# An antibody Fv against a Nitrosotalea N-acetyltransferase domain-containing protein

The surface covered by this Fv ran from a strand near the target's N-terminus, through the loop after it, and across a neighbouring hydrophobic patch to the end of a helix. The target was an N-acetyltransferase domain-containing protein from Nitrosotalea, and the sequence used may be just one domain of it.

Target sequence: MRISYDINSNVKSSELAALFKNSGIRRPTNMGRIGKMITNSNLIISARKNGKLVGILRALSDFSYACYVSDLAVDRKYQDKGIGKELVKLVRKALGGNVMILLLSSKEADAFYPHVGFEKAENAWRLPRKK

Starting design: VH: EVQLQESGPSLVKPSQTLSLTCSVTGDSSLSIHWNWIRKFPGNKLEYMGYIFGEEFPRYNPSLKSRISITRDTSKNQYYLQLNSVTTEDTATYYCARLLGRNYKEYWGQGTTLTVSS VL: DVLMTQTPLSLPVSLGDQASISCRSSQSLLDDKGNNLLEWYLQKPGQSPKLLIYKASNRSSGVPDRFSGSGSGTDFTLKISRVEAEDLGVYYCFQSYSRPYTFGAGTKLELK

In silico complex, binder last:
Amino acid sequence: MRISYDINSNVKSSELAALFKNSGIRRPTNMGRIGKMITNSNLIISARKNGKLVGILRALSDFSYACYVSDLAVDRKYQDKGIGKELVKLVRKALGGNVMILLLSSKEADAFYPHVGFEKAENAWRLPRKK
Amino acid sequence: EVQLQESGPSLVKPSQTLSLTCSVTGDSSLSIHWNWIRKFPGNKLEYMGYIFGEEFPRYNPSLKSRISITRDTSKNQYYLQLNSVTTEDTATYYCARLLGRNYKEYWGQGTTLTVSS
Amino acid sequence: DVLMTQTPLSLPVSLGDQASISCRSSQSLLDDKGNNLLEWYLQKPGQSPKLLIYKASNRSSGVPDRFSGSGSGTDFTLKISRVEAEDLGVYYCFQSYSRPYTFGAGTKLELK
């Protein structure tokens, strides 16, 4: 299976919305809001099979100290084929070793992140979205 | 001001490896693509590939097994290697920072490399 | 890969003529923000390519207003309203929509 990975390439709001739905990640469905998420993220790694978007890592980073990964999503039909692990490896390669990578995991993904090298951050605090 | 300059040999024999350096001044950003482009005799341009961040290169599939793009951030340089060259790799090679936030581009002056016995 | 078909390949002109160069892409270059990710370059002898037009119709800084770009989707045109001697060289269209980025074959603008 050949998966093509690219960074900060053109990603359409419609294909990202479809990927969110097909991966089971809970994200907005409004195209305008998804468009803002794409436009205002400075680090997006796409995974494609024959042009179809099958995985994404969408993040915000200063490329010096910190990176927040807001989305890590893989189409259900392509899960357990190493795409998520490759996306994590590639974001580390793009950022280098001096940048902390932080995310919030879902319950469904709690076993995945330690397997790819994340440790729990016991000192995290979140101000929840009000809507 | 951002300046890019290519350096390397002007002549390489067939089957050898072409190696070029792009030296960059005025910009050390990791959050943009740093590119290689070449122009063949007859004026055809080919986009060869880029490096992003510390170690995220991607290549034109037409070159995939022969090309390597790397960087040394301490020297603010990035590099092109092209293996197993033939006379069809004779070209002028450019390093470039293509469209950025302010829609400015920066190109090196180009370096002509001939592949010949 | 996105194929960029450029016509004509050679365009002989007299100074003061209007010139028109066509570029057709094998797929739409229109993104969902309404931008056409198509650029025009001029390369003069002995120089690097210089960006003339970005996003199909926007002149780059310092480019004279006799240059204009138009088109959308798959069909694009560069026009020069009155050719000057400094405009001679090879013109390229270039797509930045999909990687790998690709160039048209070039149009040589030369004196008759």
């Amino acid at each position: 299976m050949r998966i093509s990975y690219d960074i900060n390439s053109n990603v359409k709001s419609s294909e990202l919305a479809a990927l969110f739905k097909n991966s089971g990640i809970r994200r907005p469905t409004n195209m305008g809001r998804i468009g803002k998420m794409i436009t205002n993220s400075n680090l997006i790694i796409s995974a494609r099979k024959n042009g179809k978007l099958v995985g994404i890592l969408r993040a915000l980073s200063d490329f010096s100290y910190a990176c927040y990964v807001s989305d890590l999503a893989v189409d259900r039909k392509y899960q357990d084929k190493g795409i998520g692990k490759e996306l994590v490896k590639l974001v580390r390669k793009a950022l280098g070793g001096n940048v902390m990578i932080l995310l919030l995991s879902s319950k469904e993904a709690d076993a995945f992140y330690p397997h790819v090298g994340f440790e729990k951050a016991e000192n995290a605090w979140r101000l929840p979205r009000k809507k | 001001e951002v300046q890019l300059q290519e350096s390397g040999p002007s002549l390489v024999k067939p089957s050898q490896t072409l190696s070029l350096t792009c030296s960059v001044t005025g910009d050390s950003s990791l959050s943009i693509h740093w590119n290689w482009i070449r122009k063949f005799p007859g004026n055809k341009l080919e986009y060869m590939g880029y490096i992003f961040g510390e170690e995220f290169p991607r290549y034109n599939p037409s070159l995939k097994s022969r090309i390597s793009i790397t960087r040394d951030t301490s020297k603010n340089q990035y590099y092109l290697q092209l293996n197993s060259v033939t006379t069809e790799d004779t070209a002028t090679y450019y390093c470039a920072r293509l469209l950025g936030r302010n829609y400015k581009e920066y190109w090196g002056q180009g370096t002509t490399l001939t592949v010949s016995s | 890969d996105v194929l960029m078909t450029q016509t004509p390949l050679s365009l002989p002109v007299s100074l003061g003529d209007q010139a028109s160069i066509s570029c057709r892409s094998s797929q739409s270059l229109l993104d969902d923000k309404g931008n056409n990710l198509l650029e025009w370059y001029l390369q003069k002898p002995g120089q690097s390519p210089k960006l003339l037009i970005y996003k199909a119709s926007n002149r780059s800084s310092g480019v004279p207003d006799r240059f204009s770009g138009s088109g959308s989707g798959t069909d694009f045109t560069l026009k020069i309203s009155r050719v000057e001697a400094e405009d001679l060289g090879v013109y390229y269209c270039f797509q930045s929509y999909s990687r790998p980025y690709t160039f048209g074959a070039g149009t040589k603008l030369e004196l008759k």

Nothing was measured in a lab: the structures, and the verdict on each mutant, were computed predictions. Binder residues carry H: or L: for the heavy or light chain, and target residues have no prefix. Numbering is sequential along each chain and follows no antibody scheme.

At the start, the target strand was held by hydrogen bonds from H:His33 and L:Arg99 to the Ile7 backbone, from H:Arg58 to the Tyr5 backbone, and from H:Tyr50 to Asp6, which also formed a salt bridge with L:Arg99. H:Phe52 and H:Phe56 covered the hydrophobic patch, H:Ser31 touched Phe63, and the main chain of H:Glu54 and H:Glu55 paired with that of Ala94 and Lys93. CDR-L1 reached Lys12, Ser13 and Thr39.

## The helix end and Asp6

The first mutant, H:E54Y, was a better predicted binder than the start. The glutamate had made a main-chain hydrogen bond with Ala94 and rested against Gly96. Tyrosine did the same and also lay against Leu95, so its ring probably covered the end of the helix better than a charged side chain could. Elsewhere, H:Leu30 came against Phe63, and L:Arg99 lost its bond to the Ile7 backbone. This became the working design.

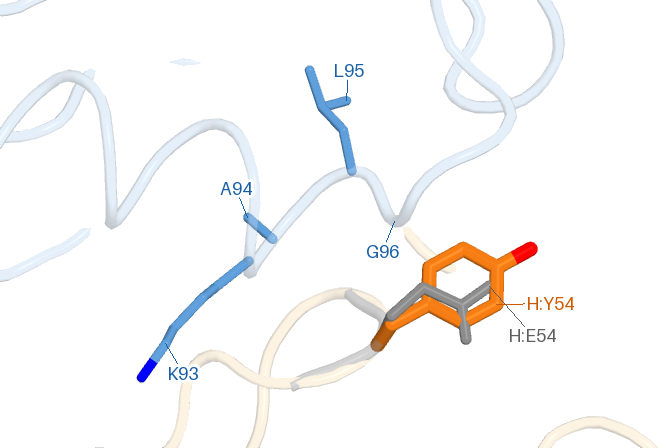
H:E54Y beside Lys93, Ala94, Leu95 and Gly96, with the old side chain in gray, the new one in orange and target residues in blue. These views use one predicted model apiece and draw its polar contacts as dashes; the text follows the consensus of the predictions, so the two can differ.

With L:R99N, computed binding stayed about level. The arginine had lain against Asp6 in a salt bridge, and asparagine kept the contact through a neutral hydrogen bond, while H:Phe52 picked up Ala94. A polar partner for Asp6 apparently served about as well here as a charged one. The working design kept its arginine.

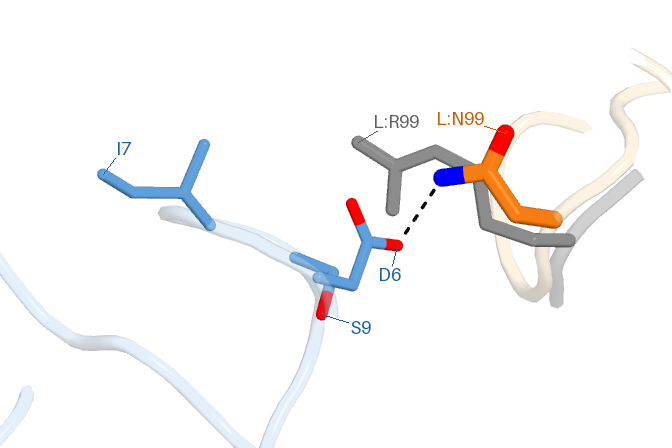
L:R99N with target residues Asp6, Ile7 and Ser9.

H:Y54Q ranked worse than the working design and was dropped. Glutamine preserved the main-chain bond to Ala94 and the contact with Gly96 but gave up Leu95, and a new contact between H:His33 and Ile7 did not compensate. Since neutral glutamine and charged glutamate both fell short of tyrosine, the earlier gain probably came from the ring reaching Leu95 more than from removing a charge.

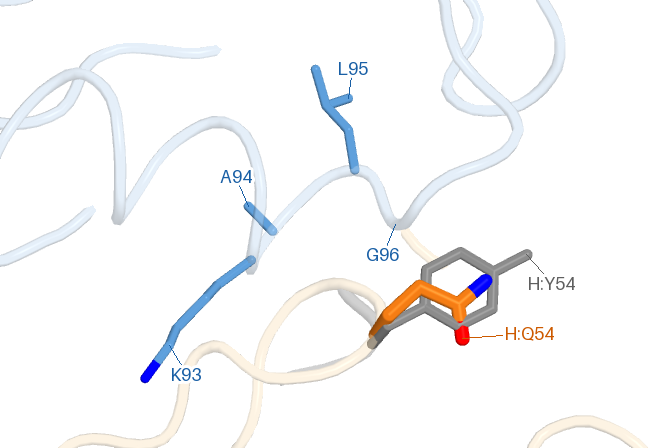
H:Y54Q beside the target stretch from Lys93 to Gly96.

## Phe63 and the backbone of the strand

The modelled interface improved when H:S31N and H:H33K were made together. Asparagine sat against Phe63, as serine had. Lysine kept the histidine's hydrogen bond to the Ile7 backbone but leaned on Ile7 instead of Asn8, and L:Arg99 gained a bond to the Tyr5 backbone. Lysine may suit this spot because its amine can reach a carbonyl while its methylenes lie along a hydrophobic residue. Neither change was tested alone, so the credit could not be divided, and both were carried forward.

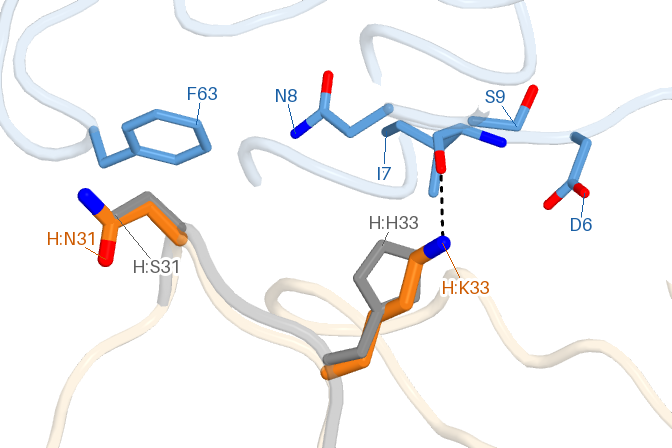
H:S31N and H:H33K with Asp6, Ile7, Asn8, Ser9 and Phe63.

Combining H:N31V with L:K33L gave a far poorer predicted binder. Valine still touched Phe63, and leucine only grazed Thr39, just as the lysine had in the working design, so the contacts did not explain the drop. Both changes replaced a polar side chain with a hydrophobic one, which can be costly at a partly exposed site, but either could have been responsible. Neither was kept.

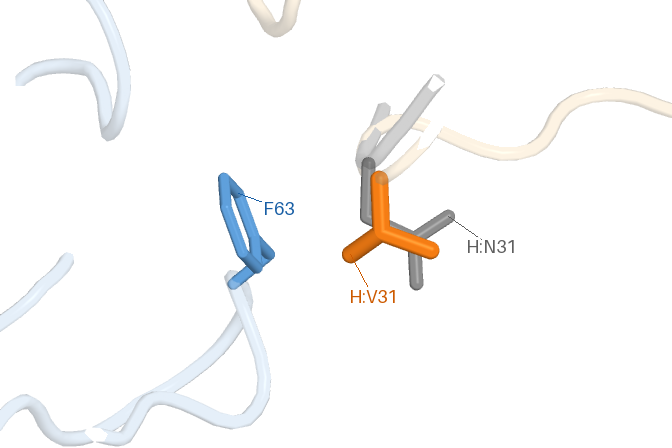
H:N31V next to the target's Phe63.

Computed binding went down with H:R58Y. The arginine had lain along Tyr5 and hydrogen-bonded to its backbone, whereas tyrosine found no lasting contact with the target. H:Phe56 also lost touch with Asp6. A rigid ring presumably could not follow the path that the long, flexible arginine took to the strand, and the change was discarded.

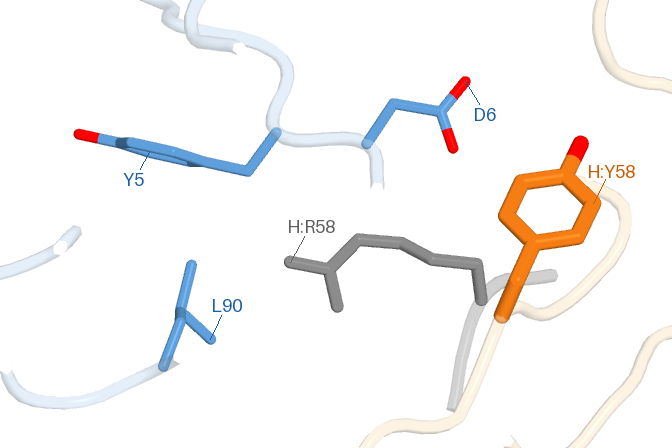
H:R58Y with Tyr5, Asp6 and Leu90.

The H:L30F mutant was less likely to bind, by the model. Leucine only brushed Phe63 at this stage, and phenylalanine made a fuller contact with it, so the contacts alone would have suggested the opposite result. The larger ring may have carried a cost in the conformation of CDR-H1. Leucine stayed in the working design.

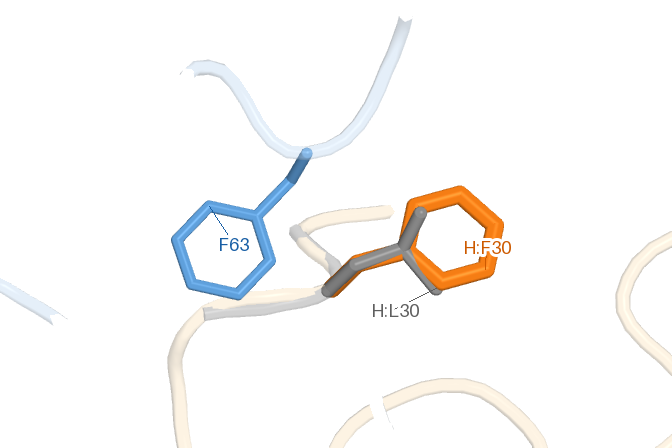
H:L30F next to Phe63 of the target.

H:R58N made the modelled interface deteriorate. Asparagine still hydrogen-bonded to the Tyr5 backbone but no longer lay against that residue. L:Arg99 lost its own bond to the Tyr5 backbone, while H:Tyr50 gained one to the backbone of Ile7. Together with the tyrosine mutant, this suggested that the position needed arginine's long contact surface as well as a hydrogen bond. Arginine was retained.

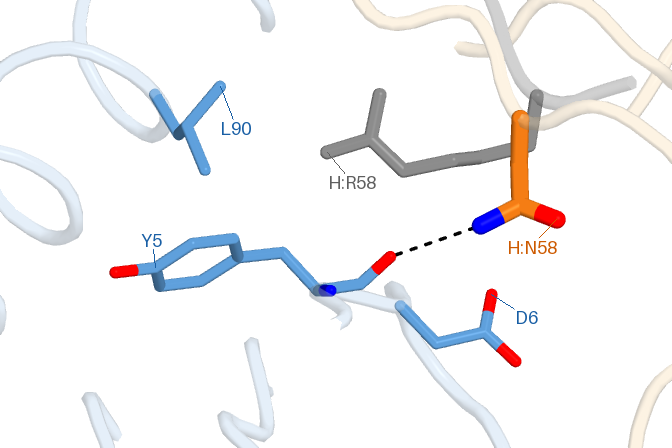
H:R58N with Tyr5, Asp6 and Leu90.

## The hydrophobic patch and the surrounding loops

H:P57A ranked better and was taken into the working design. Neither proline nor alanine made a persistent contact with the target, and the new interaction that appeared was on the other chain, a hydrogen bond from L:Lys33 to Thr39. The local contacts therefore gave no explanation. Because the position lies between H:Phe56 and H:Arg58, releasing the proline's backbone constraint may have let those neighbours settle more comfortably.

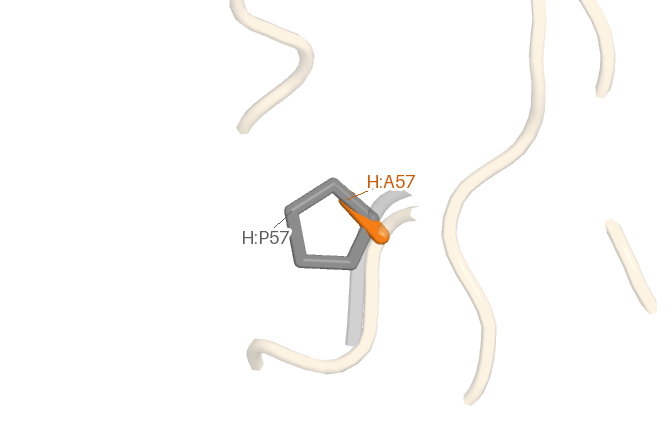
H:P57A, with no target residue near enough to be drawn.

The double mutant H:F56A with L:D32L was far less likely to bind, by the model, and was set aside. H:Phe56 had nestled among Ile7, Ile45, Leu90 and Ala94 and touched Asp6. L:Asp32 had rested on Lys12 and hydrogen-bonded to the backbone and side chain of Ser13. The mutant could not be placed reliably on the target, so its contacts were unknown. Alanine would leave the hydrophobic patch largely uncovered, and a leucine side chain cannot form hydrogen bonds, so either loss might have done the damage.

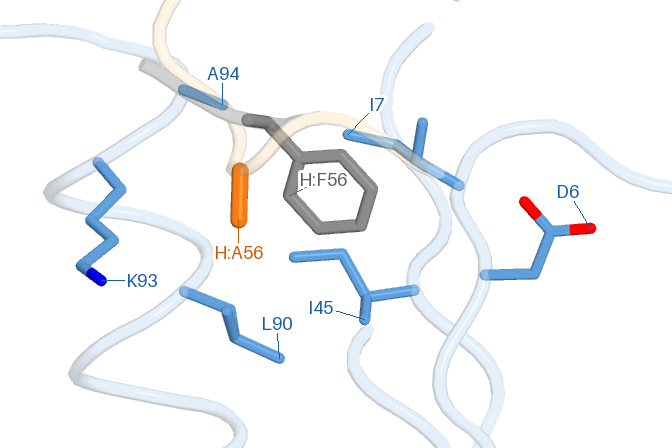
H:F56A laid onto the earlier design's pose, with Asp6, Ile7, Ile45, Leu90, Lys93 and Ala94.

Making H:L30I and L:Y97T together left the ranking about where it was. Isoleucine touched Phe63, as leucine by now did, but threonine lost the tyrosine's contact with Asn10 and its hydrogen bond to Lys12. Asp6 traded its salt bridge with L:Arg99 for one with H:Lys33 and gained a hydrogen bond from L:Tyr101. Meanwhile H:Phe52 left Leu43, and L:Lys33 lost its bond to Thr39. The gains and losses may have roughly cancelled, and neither change was adopted.

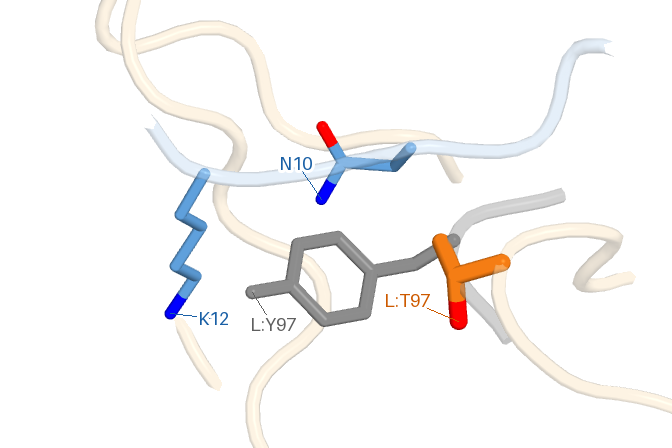
L:Y97T with the target's Asn10 and Lys12.

H:L99P, in CDR-H3, was about as good a predicted binder as the working design. Neither leucine nor proline engaged the target consistently, which probably explained why so different a residue was tolerated. The working design stayed as it was.

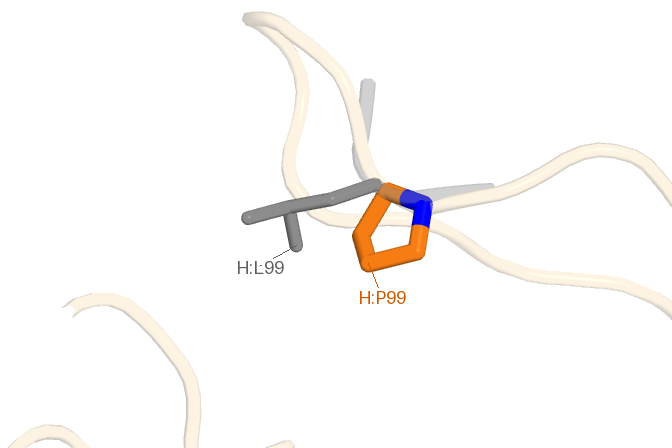
H:L99P, with no target residue within drawing distance.

## CDR-H2 around Tyr5 and Ile7

Computed binding fell sharply with H:Y50V and H:G53I together. H:Tyr50 had hydrogen-bonded to Asp6 and the Ile7 backbone while resting against Ile7, and H:Gly53 had just skimmed Ala94. No trustworthy bound arrangement emerged for the mutant. Valine lacks the tyrosine's reach and hydroxyl, and isoleucine in place of glycine could crowd the helix or distort the loop. The two effects could not be separated, and both changes were rejected.

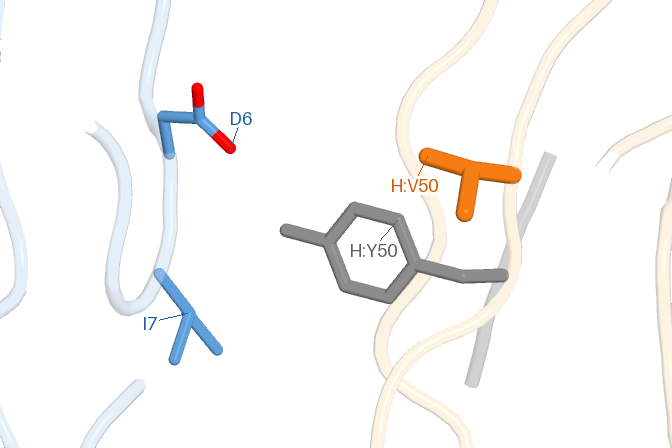
H:Y50V with Asp6 and Ile7.

H:R58Y came up again, now in the design carrying H:Ala57, and it ranked worse here too. As before, tyrosine lost the arginine's hold on Tyr5 without finding a stable contact of its own. This time the bond from L:Tyr97 to Lys12 also disappeared. The preference for arginine thus seemed independent of the neighbouring proline, and arginine stayed.

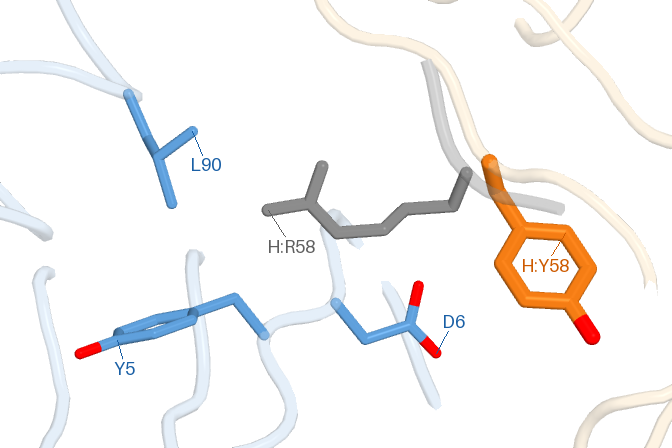
H:R58Y shown with target residues Tyr5, Asp6 and Leu90.

The modelled interface deteriorated greatly with H:F52I. The phenylalanine had spanned Ile7, Leu43, Phe63 and Ala94, linking the N-terminal strand to the hydrophobic patch and the helix. Isoleucine reached only Ile7, and the bond between L:Lys33 and Thr39 was lost as well. As a single change, this was good evidence that being hydrophobic was not enough here and that the breadth of the ring probably mattered. It was not carried forward.

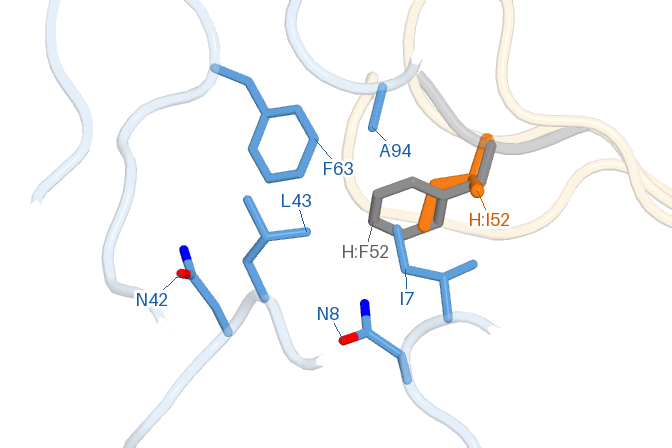
H:F52I among Ile7, Asn8, Asn42, Leu43, Phe63 and Ala94.

Pairing H:L30I with H:F52G produced a far poorer predicted binder, which was not kept. In the working design, H:Leu30 touched Phe63 and H:Phe52 covered the patch from Ile7 to Ala94, but the mutant's placement was too uncertain for new contacts to be read. Removal of the ring was the likelier cause, since H:L30I had been tolerated in another pairing and H:F52I alone had been very damaging.

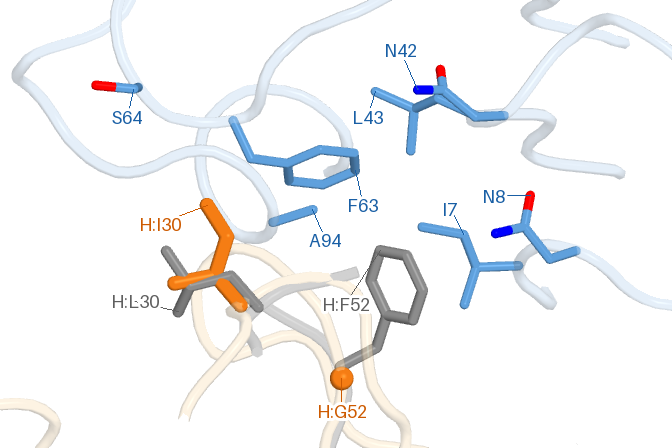
H:F52G and H:L30I laid onto the earlier design's pose, with target residues including Ile7, Leu43, Phe63 and Ala94.

## The whole interface

The best design was the one reached with H:P57A, which also carried H:E54Y, H:S31N and H:H33K and left the light chain unchanged. It ranked far better than the start, and its interface was predicted with confidence.

Final design: VH: EVQLQESGPSLVKPSQTLSLTCSVTGDSSLNIKWNWIRKFPGNKLEYMGYIFGYEFARYNPSLKSRISITRDTSKNQYYLQLNSVTTEDTATYYCARLLGRNYKEYWGQGTTLTVSS VL: DVLMTQTPLSLPVSLGDQASISCRSSQSLLDDKGNNLLEWYLQKPGQSPKLLIYKASNRSSGVPDRFSGSGSGTDFTLKISRVEAEDLGVYYCFQSYSRPYTFGAGTKLELK

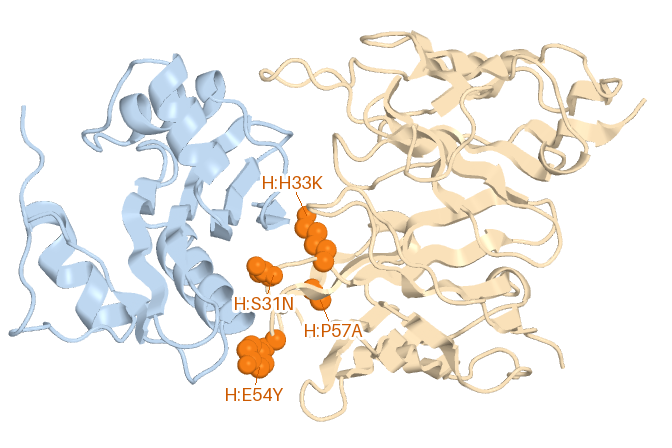
The final complex, with the target in pale blue, the binder in pale orange and the side chains that differ from the start as orange spheres.

The predictions favored a binder that met this target mainly through CDR-H2. They preferred a broad aromatic ring at H:Phe52 over the hydrophobic patch, another at H:Tyr54 reaching Leu95, and a long hydrogen-bond donor at H:Arg58 along Tyr5. The ring of H:Phe56 and the hydrogen bonds of H:Tyr50 and L:Asp32 also appeared important, though each was changed only in a double mutant. In support, the predictions favored the polar pair H:Asn31 and H:Lys33, and H:Ala57 over proline, while L:Arg99 could give way to a neutral polar partner for Asp6.

They argued against shrinking the CDR-H2 aromatics, exchanging H:Arg58 for a short or rigid side chain, and enlarging H:Leu30 to phenylalanine. On the less certain evidence of paired changes, they also disfavored bulk at H:Gly53 and hydrophobic replacements for H:Asn31, L:Asp32 and L:Lys33.